Engineer: The target is an acyl-CoA thioesterase from Amycolatopsis: MPEPFVRNIPTRWTDFDANRHANNAVYLTYLEHLRDSFFIQAGIRRDSTVLASANLTFITAIPLDVTEVRGSLACVRVGRSSITTTEILAADGAPAMEATSVSVYVDEHGRPAPVPDHVRRQLDAYRIPVSTGEEHL

The starting minibinder has 64 residues: MKKKIDPEKISEKIFDPGMTKKERRRKLIKFLEENPEEFPPELQPEVLLFFQEKEDDFVKKYLN

Here is the predicted structure of the unmutated complex.
């Protein structure tokens, strides 16, 4: 069974709104931190990917007393230039967000480039199979 | 006109060197809930920024 990639992401006081919950936009910064950490571990330079799309499901608010969010990430697909991941953010052990992200590997000019073989091998350690109920061609 | 939170006074009550970050967050929540006549229920952005800067200075002082 492949191991998920996990990180604890500290929250800041300034992440929260007047209603004492994390601002919805800040969830994206937690996801970015998680993906950046994953890509660095997989041998991808910080500036070698761009986020192309993300599908986000907000499950529950993150209250002010949550000082760390636990992020977990699995790799679903590695195309020629694209890397598809699923992410879960948890607050105090309960899921707060689920996401599916598509990142594109880019060259020094920001143009799509093939995922290098050594990166592809590192990403395979975090691959999960697509579930029966989800179909893509 | 709603009273504004004075972050310096509240900071003295919640930034105790023996508290964890989580204890600090919880103490603020409890303090606001117990004093609704004195403070608005909303946390203003400038108050949150003050607490963040205070926490950053606190970590730097005790981790150096």
């Amino acid at each position: 069974m492949p191991e998920p990639f996990v990180r604890n992401i500290p929250t800041r006081w300034t992440d929260f709104d007047a209603n004492r919950h994390a601002n919805n936009a800040v969830y994206l910064t937690y996801l970015e931190h998680l993906r950046d950490s994953f890509f660095i571990q997989a041998g991808i330079r910080r500036d070698s990917t761009v986020l192309a799309s993300a599908n986000l499901t907000f499950i529950t608010a993150i209250p002010l007393d949550v000082t760390e969010v636990r992020g977990s990430l699995a790799c679903v697909r590695v195309g020629r230039s694209s890397i598809t991941t699923t992410e879960i953010l948890a607050a105090d052990g309960a899921p707060a967000m689920e996401a599916t992200s598509v990142s594109v590997y880019v060259d020094e000019h920001g143009r799509p480039a093939p995922v290098p073989d050594h990166v592809r091998r590192q990403l395979d350690a975090y691959r999960i199979p697509v579930s029966t109920g989800e179909e893509h061609l | 006109m709603k009273k504004k939170i004075d972050p310096e006074k509240i900071s003295e009550k919640i930034f105790d060197p023996g508290m964890t970050k989580k204890e600090r967050r919880r103490k603020l929540i409890k303090f606001l809930e117990e004093n609704p006549e004195e403070f608005p229920p909303e946390l203003q952005p400038e108050v949150l920024l003050f607490f963040q800067e205070k926490e950053d200075d606190f970590v730097k002082k005790y981790l150096n």

Where do they meet?

Analyst: The binder's second and third helices cover target W13, T14 and nearby loops, including R20 and the stretch from L64 to T67. All structures and binding effects here are predictions and may be mistaken.

Engineer: The first mutant of the binder is F15→W + L28→V + L63→G. L28 rests against target W13, while the other two have no lasting contact. What happens?

Analyst: It ranks about the same, so the starting design remains the incumbent. V28 still meets W13, suggesting that a smaller hydrophobic side chain can serve there.

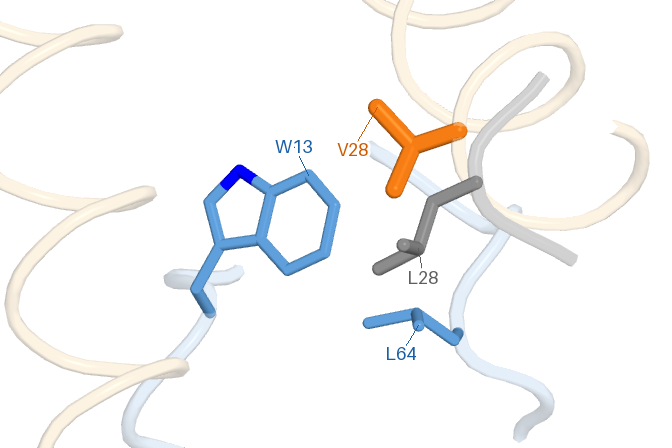
L28→V beside target W13 and L64, with the old side chain gray, the new one orange and the target blue. Each close-up shows one of several predicted models, with close polar atoms joined by dashes; the description keeps to bonds found in a majority of the models.

Engineer: What about L28→Y + E33→D + Q52→F? E33 forms a salt bridge with target R20. Q52 lies against target R12 and W13 and hydrogen-bonds to the W13 backbone.

Analyst: Predicted affinity decreases sharply, and no reliable pose emerges. Phenylalanine cannot make glutamine's side-chain hydrogen bond, and tyrosine may crowd position 28.

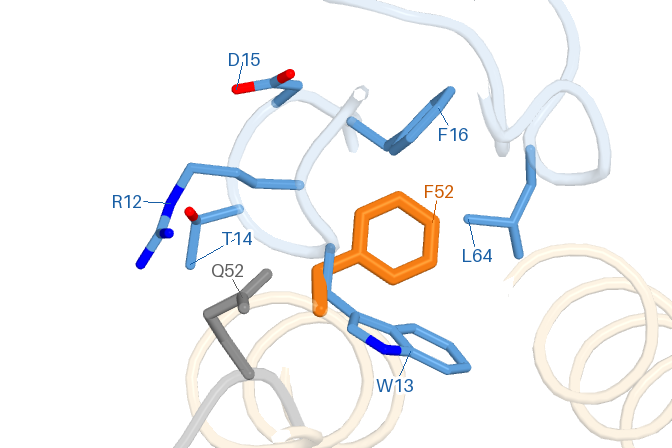
Q52→F overlaid on the earlier pose, near target R12, W13 and T14.

Engineer: And L28→V + F51→M + E55→I? All three original residues touch target W13, and E55 also hydrogen-bonds to it.

Analyst: This ranks far worse, with no dependable placement. V28 was tolerated earlier, so suspicion falls on losing the aromatic ring at 51 or the hydrogen-bond acceptor at 55.

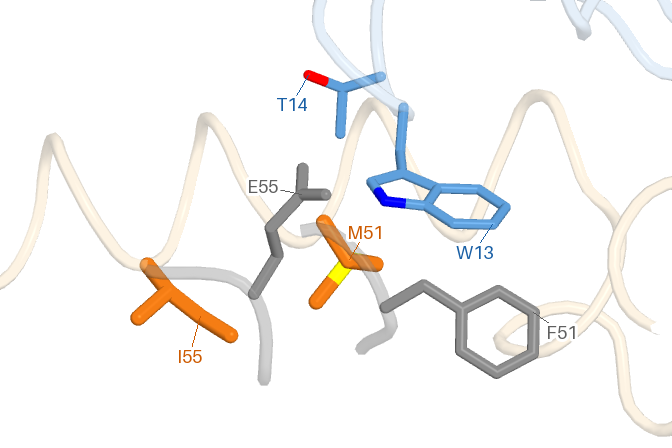
E55→I + F51→M overlaid on the earlier pose, beside target W13 and T14.

Engineer: Next is K13→E + L43→A + L48→I. Binder K13 has no regular contact. L43 touches target R20 and makes a backbone hydrogen bond with target A18, while L48 meets target W13.

Analyst: The modelled interaction gets much weaker and the pose is uncertain. Isoleucine branches close to the backbone and may fit W13 poorly, but the edits cannot be separated.

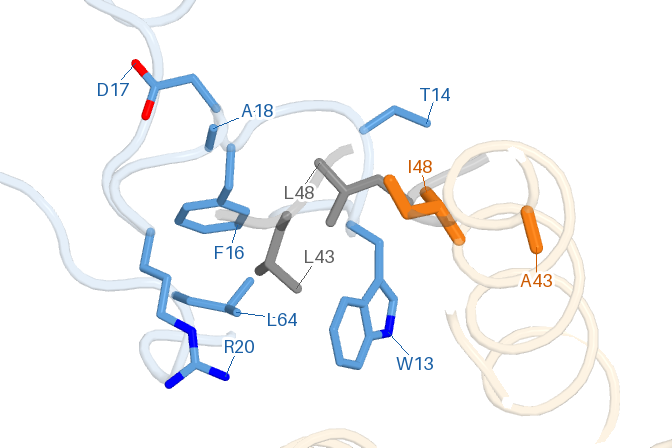
L48→I + L43→A near target W13, A18 and R20.

Engineer: How about D16→S + E55→Q + D56→E? Binder D16 holds no contact, E55 bonds to target W13, and D56 grazes target R12.

Analyst: It ranks far worse and has no trustworthy pose. Glutamine can still accept a hydrogen bond, so the charge at 55 may matter, though the other edits could be responsible.

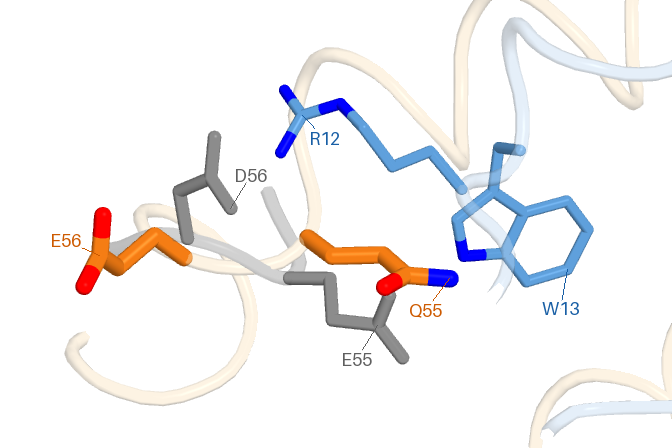
E55→Q + D56→E overlaid on the earlier pose, by target R12 and W13.

Engineer: Consider K22→Y + L49→I + E55→D. K22 pairs with target D92, bonds to the D65 backbone and touches T67. L49 meets target T14, and E55 bonds to target W13.

Analyst: Predicted affinity decreases steeply, leaving the binding mode unresolved. Tyrosine gives up a positive charge in an acidic neighbourhood, and aspartate may be too short to reach W13.

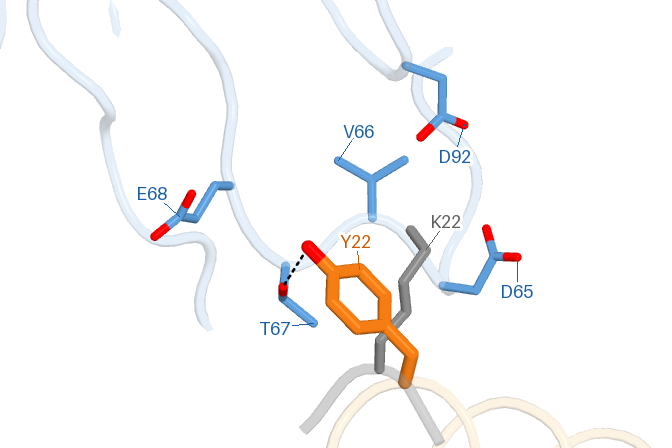
K22→Y near target D65, T67 and D92.

Engineer: What of P7→L + E33→D + L48→Y? P7 has no stable contact, E33 pairs with target R20, and L48 leans on target W13.

Analyst: The modelled interaction gets stronger, and this becomes the incumbent. Y48 reaches target F16 and L64 as well as W13, D33 keeps the salt bridge, and L7 makes no steady contact. Binder K21 gains a hydrogen bond to the target T11 backbone. The larger ring plausibly fills a hydrophobic patch better, although its contribution is not isolated.

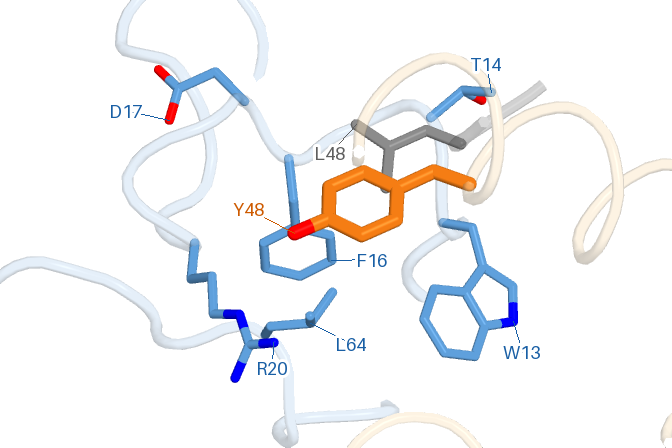
L48→Y among target W13, F16 and L64.

Engineer: From there, R25→K + Q44→E + Q52→E? R25 bonds to target T11 and the T11 and L64 backbones, and touches W13, D65 and T67. Q44 bonds to target R20. Q52 spans target R12 to T14.

Analyst: It ranks far worse, even though E44 and E52 form salt bridges with R20 and R12. K25 picks up the target V66 backbone but loses the T11 backbone and T67, and binder I29 leaves W13. Lysine may not replace arginine's broad hydrogen-bonding group, and the new acids may be costly to strip of water.

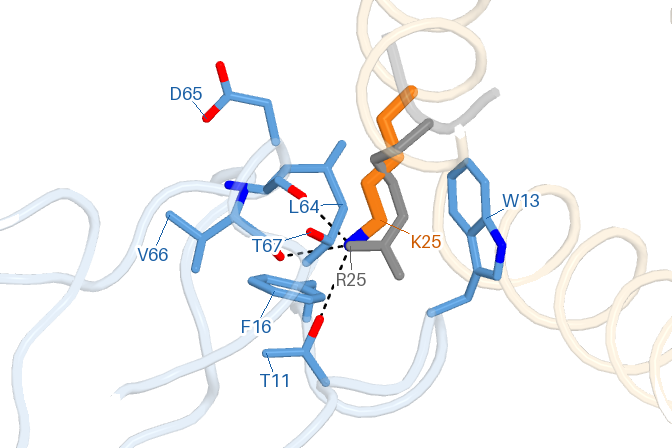
R25→K near target T11, L64, V66 and T67.

Engineer: Then K22→N + R25→M + Y48→K? K22 and R25 bond to the target loop around D65, and Y48 covers target W13, F16 and L64.

Analyst: The modelled interaction gets far weaker, with no convincing pose. The likely costs are removing hydrogen-bonding cations from the loop and putting a charge against hydrophobic residues.

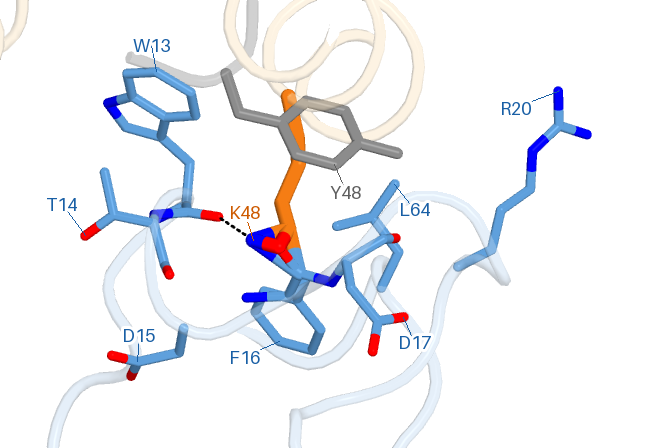
Y48→K near target W13, F16 and L64.

Engineer: How does R25→Y + I29→L + Q52→R fare? R25 links target T11 and L64, I29 touches target W13, L64 and D65, and Q52 bonds to the W13 backbone.

Analyst: Far worse in rank, and its position is unclear. Tyrosine probably cannot reproduce arginine's bonding network, while R52 would face the like charge of target R12.

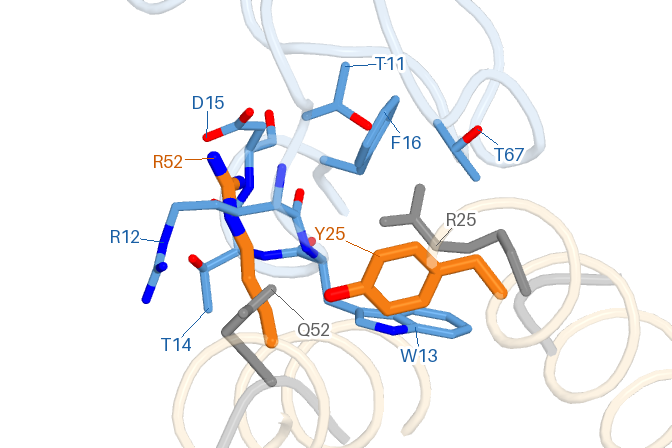
R25→Y + Q52→R overlaid on the earlier pose, near target T11, R12 and W13.

Engineer: Take E42→F + Q44→E + Q52→I. E42 has no persistent contact, Q44 bonds to target R20, and Q52 to the target W13 backbone.

Analyst: Predicted affinity decreases greatly, without a settled pose. Isoleucine has no polar group to offer that backbone, which may contribute.

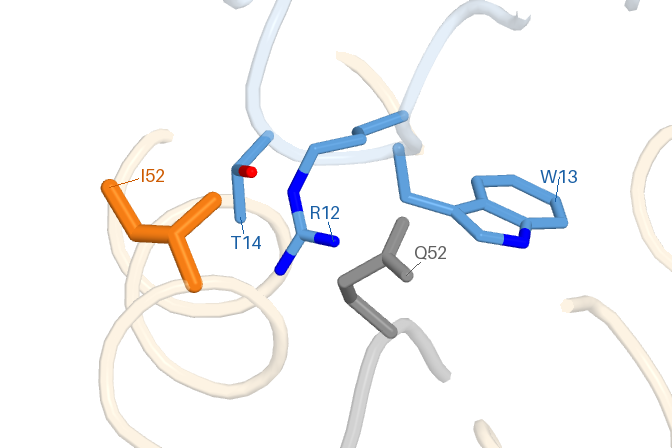
Q52→I overlaid on the earlier pose, beside target R12, W13 and T14.

Engineer: And I29→Y + Y48→I + Q52→H? All three currently touch target W13, and I29 and Y48 also share target L64.

Analyst: The mutant ranks far worse and cannot be placed reliably. Adding bulk at 29 while removing it at 48 may spoil the fit, and histidine may not match glutamine's reach.

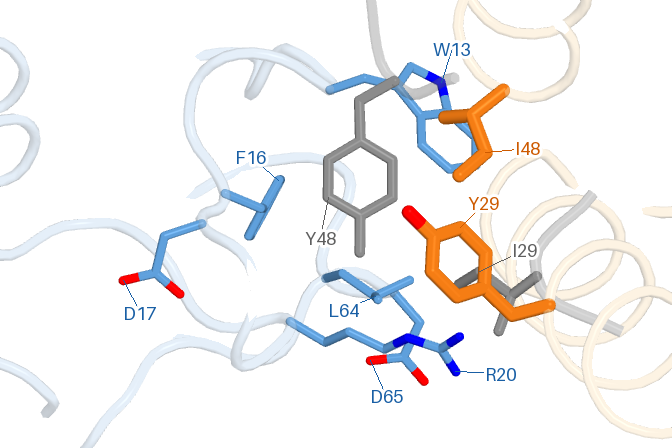
I29→Y + Y48→I around target W13, F16 and L64.

Engineer: What about L32→W + P45→S + E55→I? L32 brushes target R20, P45 sits against target A18, and E55 bonds to target W13.

Analyst: The modelled interaction gets much weaker, and the pose is doubtful. Losing the acceptor at 55 is again a candidate, alongside the added bulk at 32 and the lost proline.

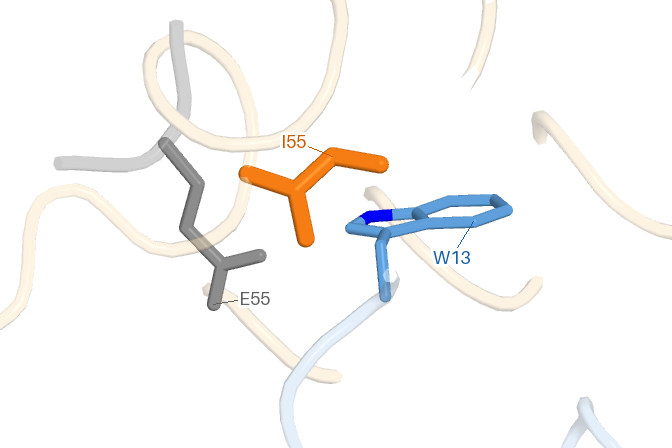
E55→I overlaid on the earlier pose, next to target W13.

Engineer: Now L28→S + Y48→F + L49→N. L28 meets target W13, Y48 covers target W13, F16 and L64, and L49 rests on target T14.

Analyst: There is a large decrease in predicted affinity. S28 loses W13, F48 loses F16, and N49 only skims W13 and T14. Binder Q44 also drops its bond to target R20. Thinner hydrophobic cover around W13 is a plausible cause.

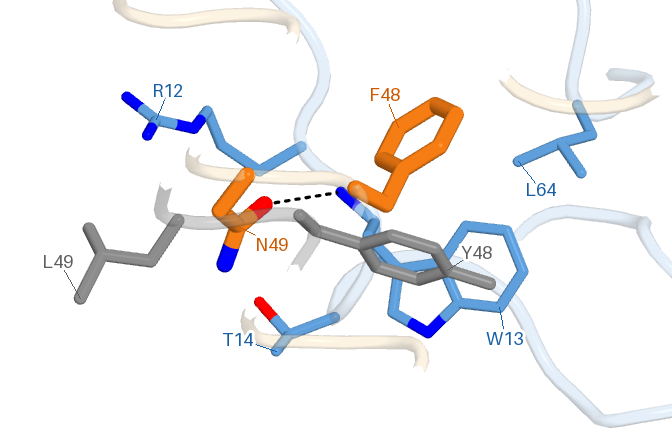
Y48→F + L49→N near target W13, T14 and L64, with the old binder overlaid on the new pose.

Engineer: How about K22→F + P45→Y + Q52→L? K22 pairs with target D92, P45 touches target A18, and Q52 bonds to the target W13 backbone.

Analyst: It ranks far worse, with no clear binding mode. The new side chains can make neither that salt bridge nor that backbone bond, so the extra hydrophobic surface may be a poor trade.

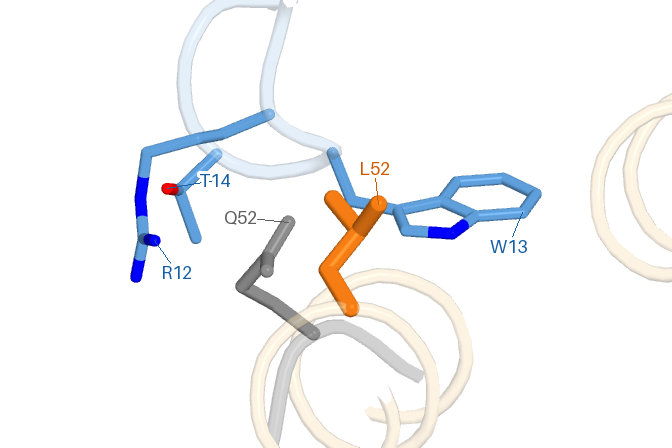
Q52→L overlaid on the earlier pose, by target R12, W13 and T14.

Engineer: What happens with L43→A + Q44→M + L63→G? In the incumbent, neither leucine keeps a target contact, and Q44 bonds to target R20.

Analyst: Predicted affinity increases, making this the new incumbent. M44 lies against target A18 in place of the R20 bond, while A43 and G63 have no steady contacts. Binder Y48 now touches target D17 and hydrogen-bonds to its backbone. The edits may together let the third helix settle more snugly.

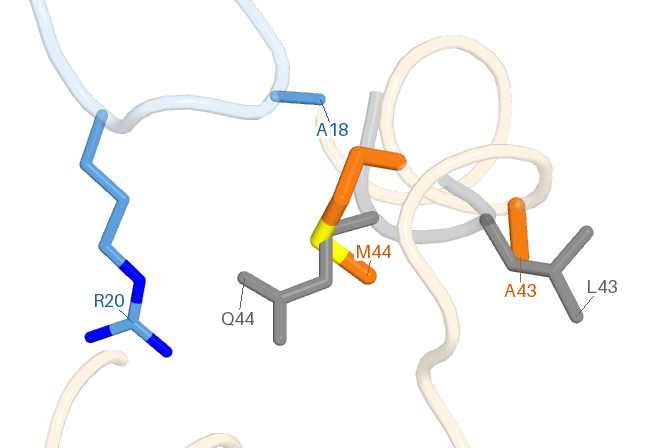
Q44→M + L43→A near target A18 and R20.

Engineer: On that background, A43→S + Y48→G + D56→E? A43 has no regular contact, Y48 spans target W13, F16, D17 and L64, and D56 pairs with target R12.

Analyst: The modelled interaction gets weaker, so the incumbent stays. G48 hardly reaches W13 and T14, E56 loses the salt bridge, and binder K21 loses its bond to target T11. Binder M44 now meets L64, perhaps partly making up for the missing ring.

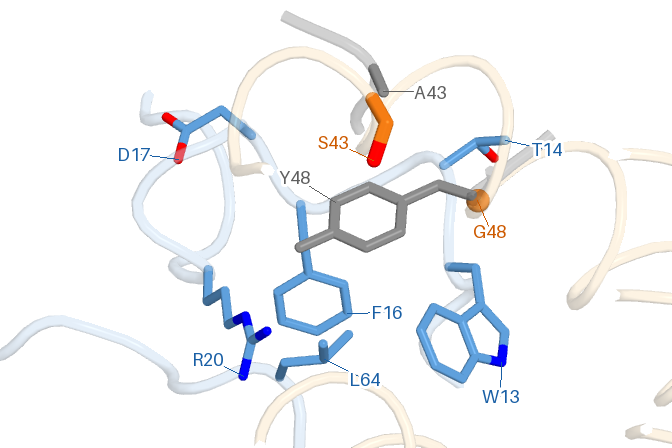
Y48→G + A43→S near target W13, F16, D17 and L64.

Engineer: And K21→S + L32→I + L49→R? K21 bonds to the target T11 backbone and touches T67, L32 grazes target R20, and L49 meets target T14.

Analyst: Predicted affinity is essentially unchanged, and the incumbent is kept. S21 retains only T67, I32 still grazes R20, and R49 makes slight contact with T14. Binder R26 and E55 gain packing against target D65 and W13 respectively, which may offset the losses.

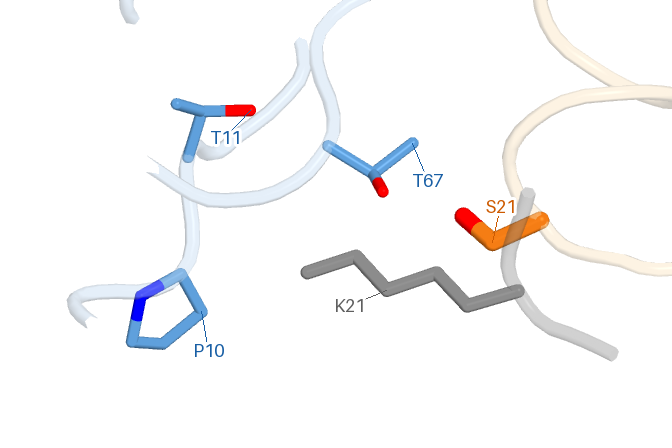
K21→S beside target P10, T11 and T67.

Engineer: Which design comes out best overall?

Analyst: The one carrying P7→L + E33→D + L43→A + Q44→M + L48→Y + L63→G. It ranks better than the start, and its interface is predicted with confidence.

Its sequence is: MKKKIDLEKISEKIFDPGMTKKERRRKLIKFLDENPEEFPPEAMPEVYLFFQEKEDDFVKKYGN

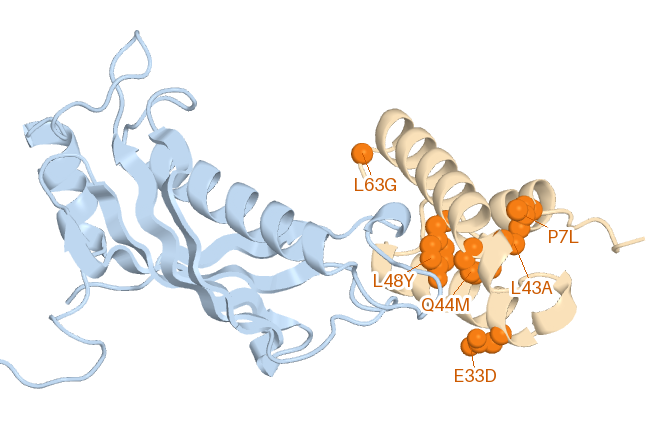
The final complex, with the target pale blue, the binder pale orange and side chains that differ from the start as orange spheres.

Engineer: So what does this target want from a binder?

Analyst: The predictions favor surrounding target W13 with hydrophobic side chains at binder positions 28, 29 and 51, plus a tyrosine at 48 that also reaches target F16, L64 and the D17 backbone. Binder Q52 and E55 add hydrogen bonds to W13, and R25 ties together the target T11 and L64 backbones. At the edges, they favor binder K22 by target D92, acids at 33 and 56 by target R20 and R12, and methionine at 44 by target A18. Binder positions 21, 32 and 49 appear more forgiving.

They disfavor thinning the cover on W13, or replacing K22, R25, Q52 or E55, even with similar residues or for the sake of a new salt bridge. Since every mutant combines edits, each single-position preference remains an inference.